Interviewer: A loop phenylalanine, directly after an arginine, marks this site on a DUF4019 domain-containing protein from Pseudomonadota. The binder is a nanobody, numbered sequentially along its chain.

Target: MYTHLRLIFITLFFLSGCITQADQQQEADKIINDLHQAIQQKQWDAATQLFNPDFFKTEPKKHWQQQFGLLQEKLGEITGFHIASKSKDPRFGGDFYIYIISVRHEHGFSHETVTLFKSLDDKPLAISGYQIKAQRNP

Starting nanobody: QVQLVESGGGLVQAGGSLRLSCAASGSVSIILFSGWYRQAPGKQRELVAAILFNGGINYADSVKGRFTLSRDNAKNTVYLQMNSLKPEDTAVYYCNVLAFGDYWGQGTQVTVSS

Structure prediction before any mutation:
Amino acid sequence: MYTHLRLIFITLFFLSGCITQADQQQEADKIINDLHQAIQQKQWDAATQLFNPDFFKTEPKKHWQQQFGLLQEKLGEITGFHIASKSKDPRFGGDFYIYIISVRHEHGFSHETVTLFKSLDDKPLAISGYQIKAQRNP
Amino acid sequence: QVQLVESGGGLVQAGGSLRLSCAASGSVSIILFSGWYRQAPGKQRELVAAILFNGGINYADSVKGRFTLSRDNAKNTVYLQMNSLKPEDTAVYYCNVLAFGDYWGQGTQVTVSS
């Protein structure tokens, strides 16, 4: 009885470790969805709170925000998004989650790349890189 | 696309020093991770030193206190200063940069003679 219970605990312990690592991809997906809801509703404070604060030290929040006004002038309002690809890139010091996203507008598409980083410490998963541009034809 | 050019390798006696350079060119965007890996004959490639977008620097235990990673943002260049070199440091050294793509240099040979 005790021997079977010990083996079950060891197996569950290893699976628990794997499950914890897998939850970071689901959390990254949630952040991507929250980002797009905030941008679409023009809730800029909510959007920028998803970012690592260091991101805005090199790109001020106002400049980051203004790019969406320029996109709106060119392409119209954002109406949705589609994740074209996502990947996890483990590195020394933490994991990157990299998203290539097609953003639909009333009159066209924009190409968005978002990276998130989870360090090995207890800091939360946050956006570490962002780029969006009007999509060129293939 | 990003191209990486390593330089600064060569032959040096044990206890000597070398400085590796990795210059990034092309469509350089936000750099998330840059670092140096090395591979000795018959061994797996291993991380030597890396710097993250947030400025955090990390070193392999085998090189701590001897190697220093630094960067020059104006030149899009990272440096690995290697002091107190040992024969065990003999390897091909590869620069690696993660931006929105994962880029690798061609490698530079470092040979440390006893």

How do they meet?

Designer: Every structure and binding effect here is calculated, not measured in a laboratory. That phenylalanine is the target's Phe92, beside Arg91. The nanobody's three CDR loops reach both, along with strand residues such as Phe96 and Phe117 and the helical Phe55.

Interviewer: Does N58M make the nanobody a better binder?

Designer: No, it is predicted to be far worse. Asn58 in CDR2 rests against the target's Phe92, but with methionine no reliable complex emerges. Methionine usually suits an aromatic neighbour, so this contact doesn't explain the drop. The starting design remains the current lead.

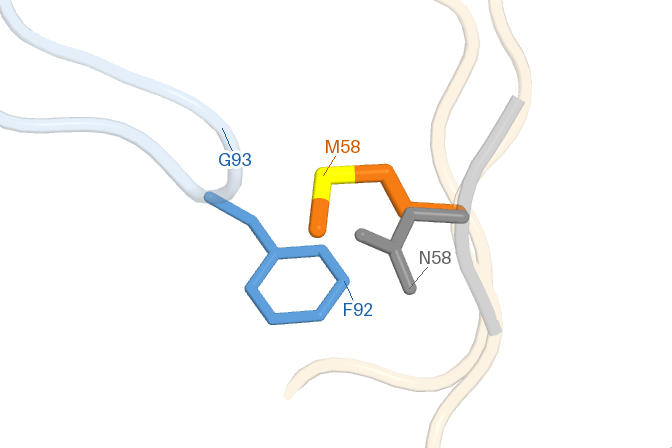
N58M overlaid on the earlier pose near Phe92 and Gly93, with the old side chain gray, the new one orange and target residues blue. Dashes in these pictures mark polar contacts in a single prediction; the text goes by what most predictions agree on, which may be fewer bonds.

Interviewer: Is G56L a gain or a loss for binding?

Designer: A predicted gain, and it is kept. Gly56 in CDR2 has no lasting contact, whereas leucine lies against the target's Phe92. Covering that ring with a nonpolar side chain probably outweighs the contact lost between the binder's Phe53 and the target's Asn52.

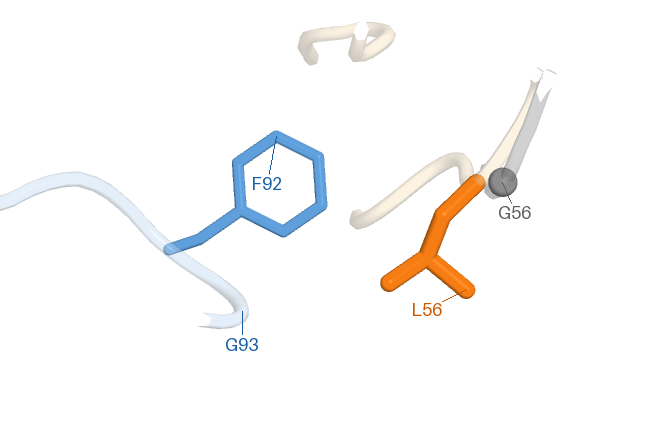
G56L beside the target's Phe92 and Gly93.

Interviewer: Does I51L+L98K bring stronger binding than the current lead?

Designer: No, predicted binding weakens sharply, leaving no trustworthy pose. Ile51 in CDR2 only grazes the target's Phe92, while Leu98 in CDR3 sits against its Arg91 and Phe96. A positive lysine beside arginine is a plausible cause, though the changes aren't tested separately.

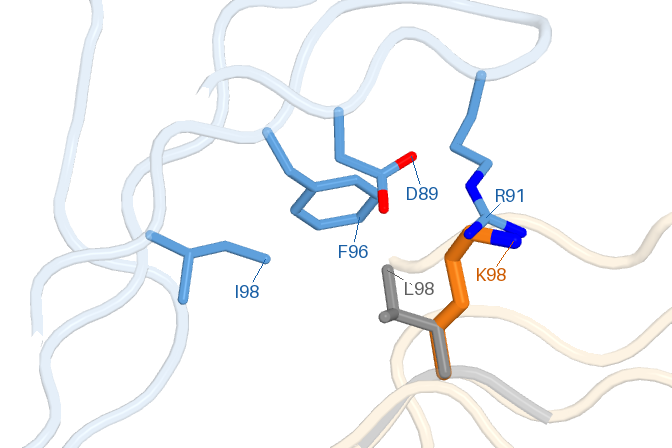
L98K overlaid on the earlier pose near the target's Asp89, Arg91, Phe96 and Ile98.

Interviewer: What does L32K+L98G do to complex formation?

Designer: It is predicted to be strongly disfavoured, with no dependable arrangement. Leu32 in CDR1 touches the target's Phe96 and Thr115, and Leu98 its Arg91 and Phe96. Replacing one with a charge and stripping the other's side chain probably leaves Phe96 poorly covered.

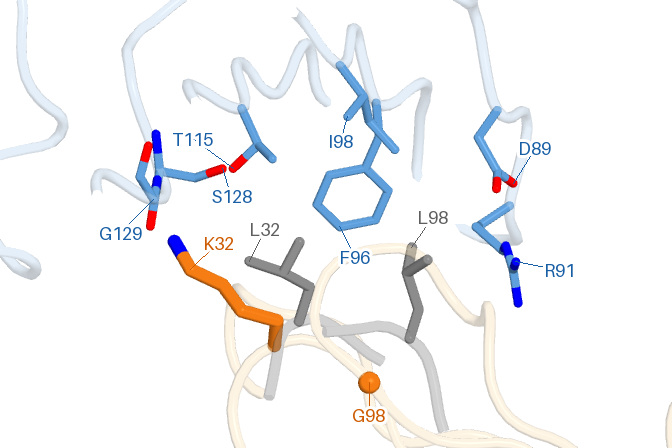
L32K+L98G overlaid on the earlier pose near the target's Arg91, Phe96 and Thr115.

Interviewer: Does I30R+F100A make a better binder?

Designer: Yes, by prediction, and both carry forward. In CDR1, Ile30 touches the target's Phe55 and Gly129; arginine keeps Phe55 and adds a hydrogen bond to the Ser128 backbone. In CDR3, Phe100 spans the target's Thr113, Thr115 and Gly129 through Gln131, while alanine retains only Thr113 and Gln131. The new bond may help, or shedding bulk may, so neither change gets sole credit.

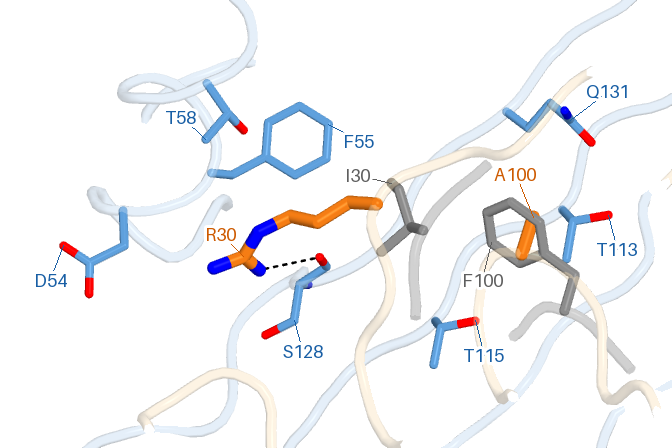
I30R+F100A near the target's Phe55, Thr113, Ser128 and Gln131.

Interviewer: Is N96P a gain or a loss?

Designer: A large predicted loss. The binder's Asn96 in CDR3 hydrogen-bonds to the target's Arg91, and the proline variant finds no credible pose. Proline cannot make that side-chain bond and may also distort the base of the loop.

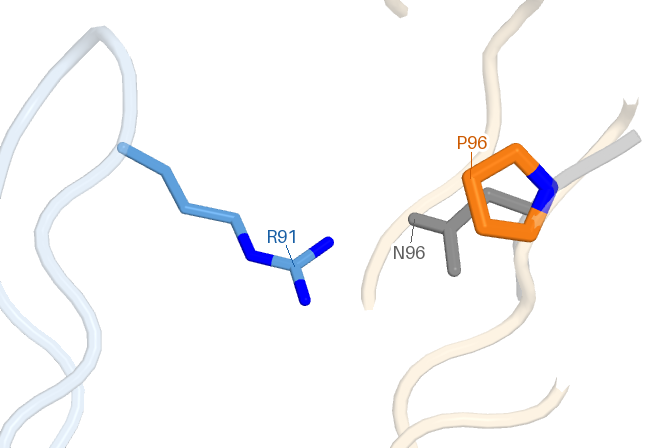
N96P overlaid on the earlier pose beside the target's Arg91.

Interviewer: Does F33L+I51P strengthen binding?

Designer: No, modelled binding is far weaker, and the placement becomes unreliable. Phe33 in CDR1 meets the target's Arg91, Phe92 and Phe96, while Ile51 just brushes Phe92. Losing the ring could matter, but so could proline disrupting the strand entering CDR2.

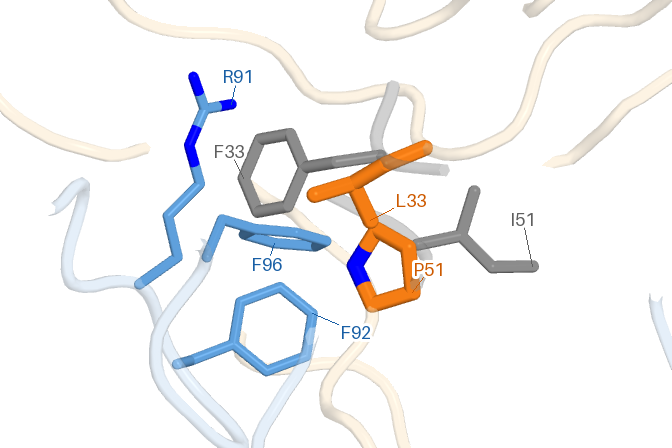
F33L+I51P overlaid on the earlier pose near the target's Arg91, Phe92 and Phe96.

Interviewer: How does I57V affect complex formation?

Designer: It is predicted to leave it essentially unaffected, so the current lead stays. Either side chain at this CDR2 position only skims the target's Phe92, so trimming a methyl group presumably costs little.

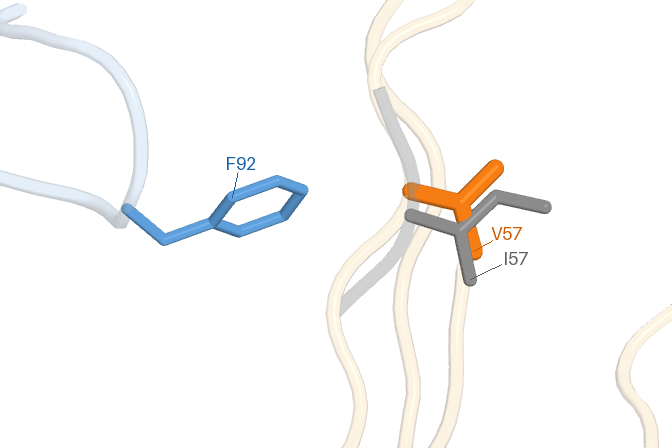
I57V beside the target's Phe92.

Interviewer: Does L52N make a better binder?

Designer: No, it is predicted to be no different, and isn't kept. Leu52 in CDR2 contacts the target's Phe92 and Phe96; asparagine retains only Phe92. The binder's Arg30 loses Phe55 and Ser128, and its Ala50 loses Phe92. Possibly in compensation, its Ser27 and Ala100 gain backbone hydrogen bonds to the target's Gln131 and Thr115, respectively.

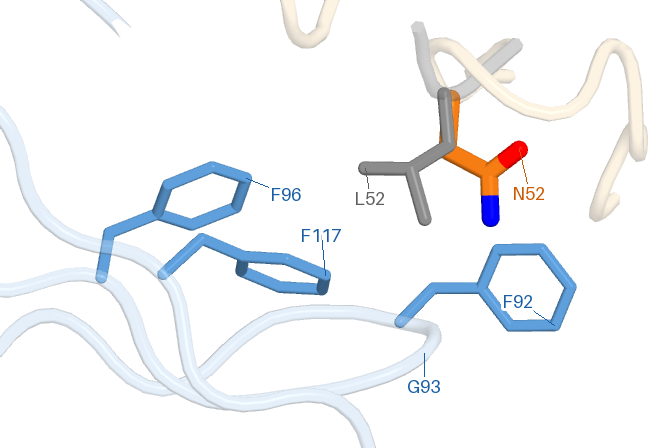
L52N near the target's Phe92, Gly93, Phe96 and Phe117.

Interviewer: Is I51T+N58F a gain or a loss?

Designer: A computed gain, giving a new current lead. Thr51 gives up isoleucine's faint contact with the target's Phe92, and Phe58 replaces asparagine against that ring. The binder's Phe33, Ala50 and Leu52 lose touch with it. Two rings may pair well, which flexible methionine couldn't imitate, but threonine's share is unknown.

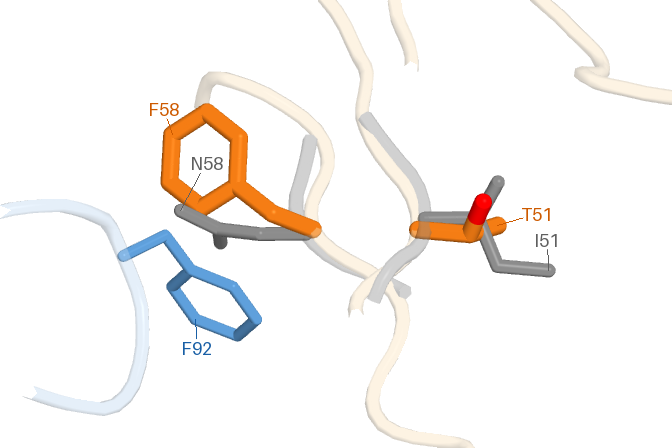
I51T+N58F beside the target's Phe92, with the old binder overlaid on the new pose.

Interviewer: Does F33Y+L52I bring stronger binding?

Designer: No, predicted binding matches the current lead, which stays. The binder's Tyr33 keeps phenylalanine's contacts with the target's Arg91 and Phe96. Its Ile52 holds Gly93 and Phe117, as leucine does, but trades Phe96 for Phe92. Both changes largely preserve the chemistry, which may explain the tie.

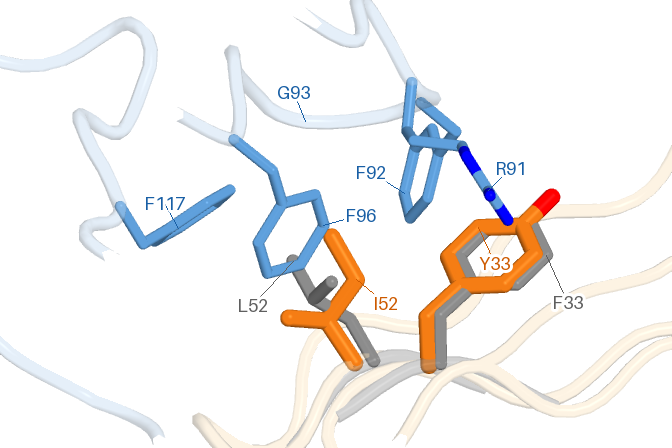
F33Y+L52I near the target's Arg91, Phe92, Phe96 and Phe117.

Interviewer: What is the effect of F53T+I57W on complex formation?

Designer: It is predicted to be disfavoured. Phe53 in CDR2 lies against the target's Phe96, Phe117 and Ser128, whereas threonine makes no stable contact. Trp57 remains marginal to Phe92, like isoleucine. The nanobody shifts, and new contacts from its Ala100 don't make up the difference. Losing the ring at 53 is the likelier cause, though it isn't isolated.

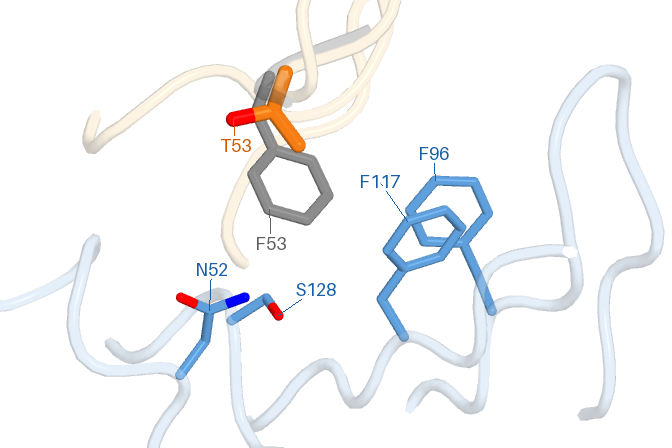
F53T near the target's Asn52, Phe96, Phe117 and Ser128.

Interviewer: Does R30H+F33I make a better binder?

Designer: No, a worse one in the model. The binder's His30 keeps the target's Phe55 but hydrogen-bonds to Glu59 instead of the Ser128 backbone. Its Ile33 keeps Arg91 and Phe96 and adds Phe92. However, the pose moves, parting the binder's Leu32 from Gly129 and its Phe53 from Phe96. The overall fit may suffer despite the added contact.

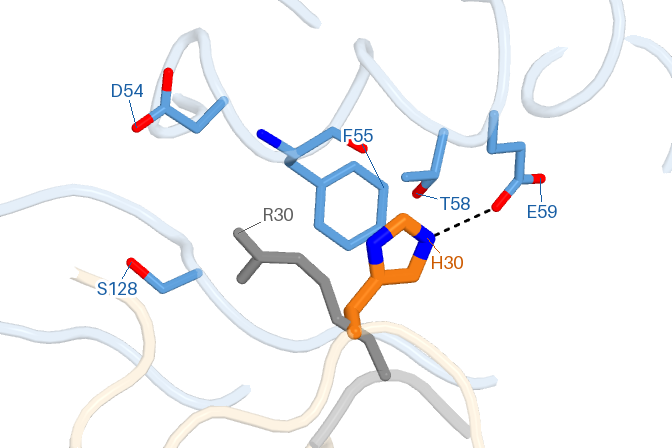
R30H near the target's Phe55, Glu59 and Ser128.

Interviewer: Is L56P+F58I a gain or a loss?

Designer: A heavy predicted loss, with no convincing pose. The binder's Leu56 and Phe58 both cover the target's Phe92. Proline restricts the backbone and isoleucine lacks a flat ring, so either could undo that arrangement.

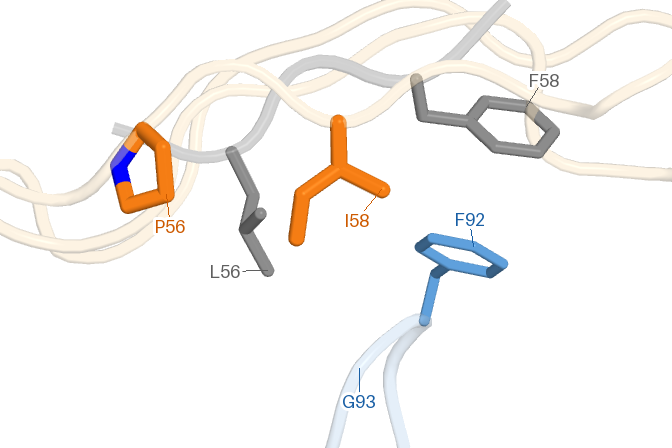
L56P+F58I near the target's Phe92 and Gly93.

Interviewer: Does R30F+F33I strengthen binding?

Designer: No, binding is expected to weaken. The binder's Phe30 lies along the target's Asp54, Phe55 and Thr58 but cannot make arginine's bond to Ser128. Ile33 still touches the target's Arg91 and Phe96, yet the nanobody shifts, drawing its Leu52 off Gly93 and Phe96. This round and the histidine round share F33I, so position 30 can't be singled out.

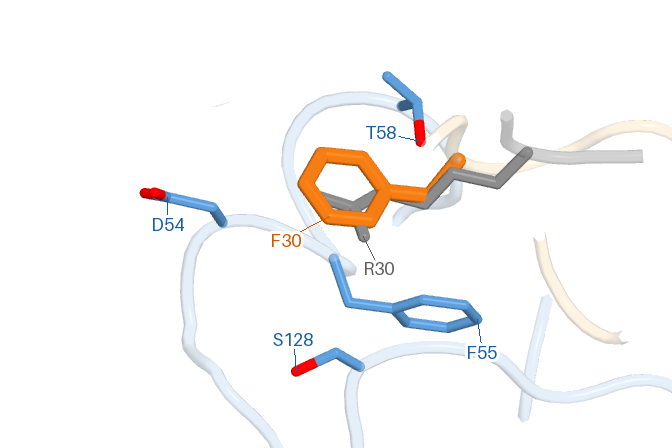
R30F near the target's Asp54, Phe55, Thr58 and Ser128.

Interviewer: What does L52W+L98Y do to complex formation?

Designer: It is predicted to be strongly disfavoured, and no reliable pose remains. The binder's Leu52 fits against the target's Gly93, Phe96 and Phe117, and its Leu98 against Arg91 and Phe96. Larger rings may overcrowd either spot.

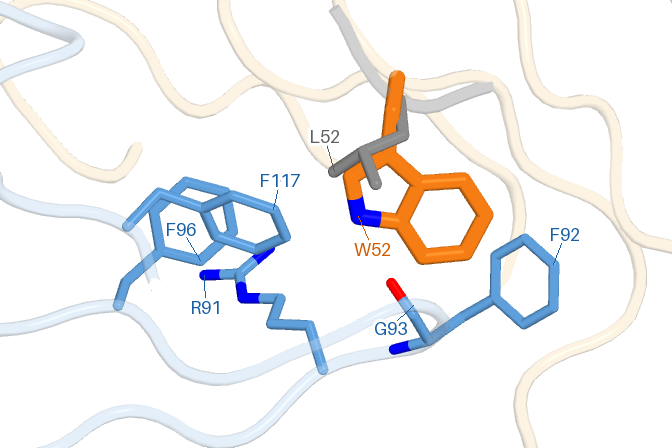
L52W overlaid on the earlier pose near the target's Gly93, Phe96 and Phe117.

Interviewer: Does L52I alone make a better binder?

Designer: No, it is predicted to be about the same, and isn't kept. Isoleucine again exchanges the target's Phe96 for Phe92, retaining Gly93 and Phe117. The binder's Phe53 loses Phe96 and its Leu56 loses Phe92. This region seems to tolerate modest rearrangement.

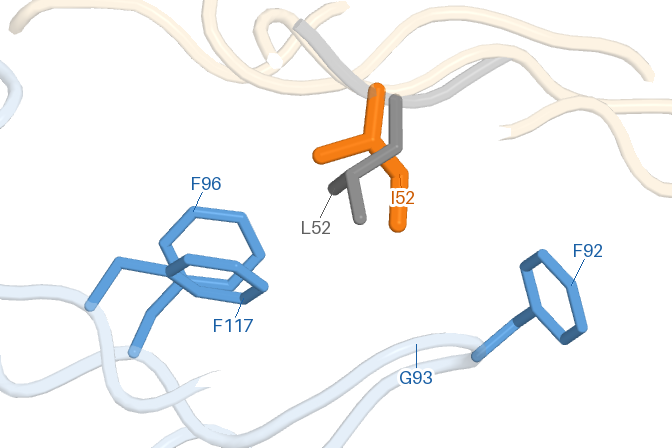
L52I near the target's Phe92, Gly93, Phe96 and Phe117.

Interviewer: Which design comes out best overall?

Designer: The one carrying I30R+I51T+G56L+N58F+F100A. It is predicted to bind far better than the start, with a confidently modelled interface.

Final nanobody: QVQLVESGGGLVQAGGSLRLSCAASGSVSRILFSGWYRQAPGKQRELVAATLFNGLIFYADSVKGRFTLSRDNAKNTVYLQMNSLKPEDTAVYYCNVLAAGDYWGQGTQVTVSS

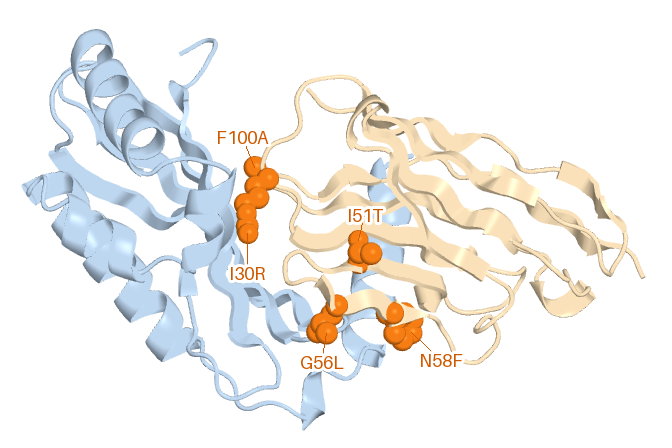
The whole final complex, with the target pale blue, the binder pale orange and side chains that differ from the start as orange spheres.

Interviewer: What does this target want from a binder?

Designer: The predictions favour nonpolar cover for its phenylalanines. The binder's Leu56 and Phe58 attend to Phe92, with only the leucine's benefit shown in isolation. Its Leu32, Phe33, Leu52, Phe53 and Leu98 surround Phe96, with 52 and 53 also reaching Phe117. The target's Arg91 takes a hydrogen bond from the binder's Asn96 and a salt bridge from its Asp102, although that aspartate lies near the like-charged Asp89. Arginine at binder position 30, against Phe55 and the Ser128 backbone, is favoured together with alanine at 100.

There is latitude for valine at 57, isoleucine or asparagine at 52, and apparently tyrosine at 33. The predictions argue against methionine at 58 and proline at 96. On evidence from paired changes only, they also discourage proline at 51 or 56, losing the rings at 33, 53 or 58, lysine at 32, tryptophan at 52, and lysine, glycine or tyrosine at 98.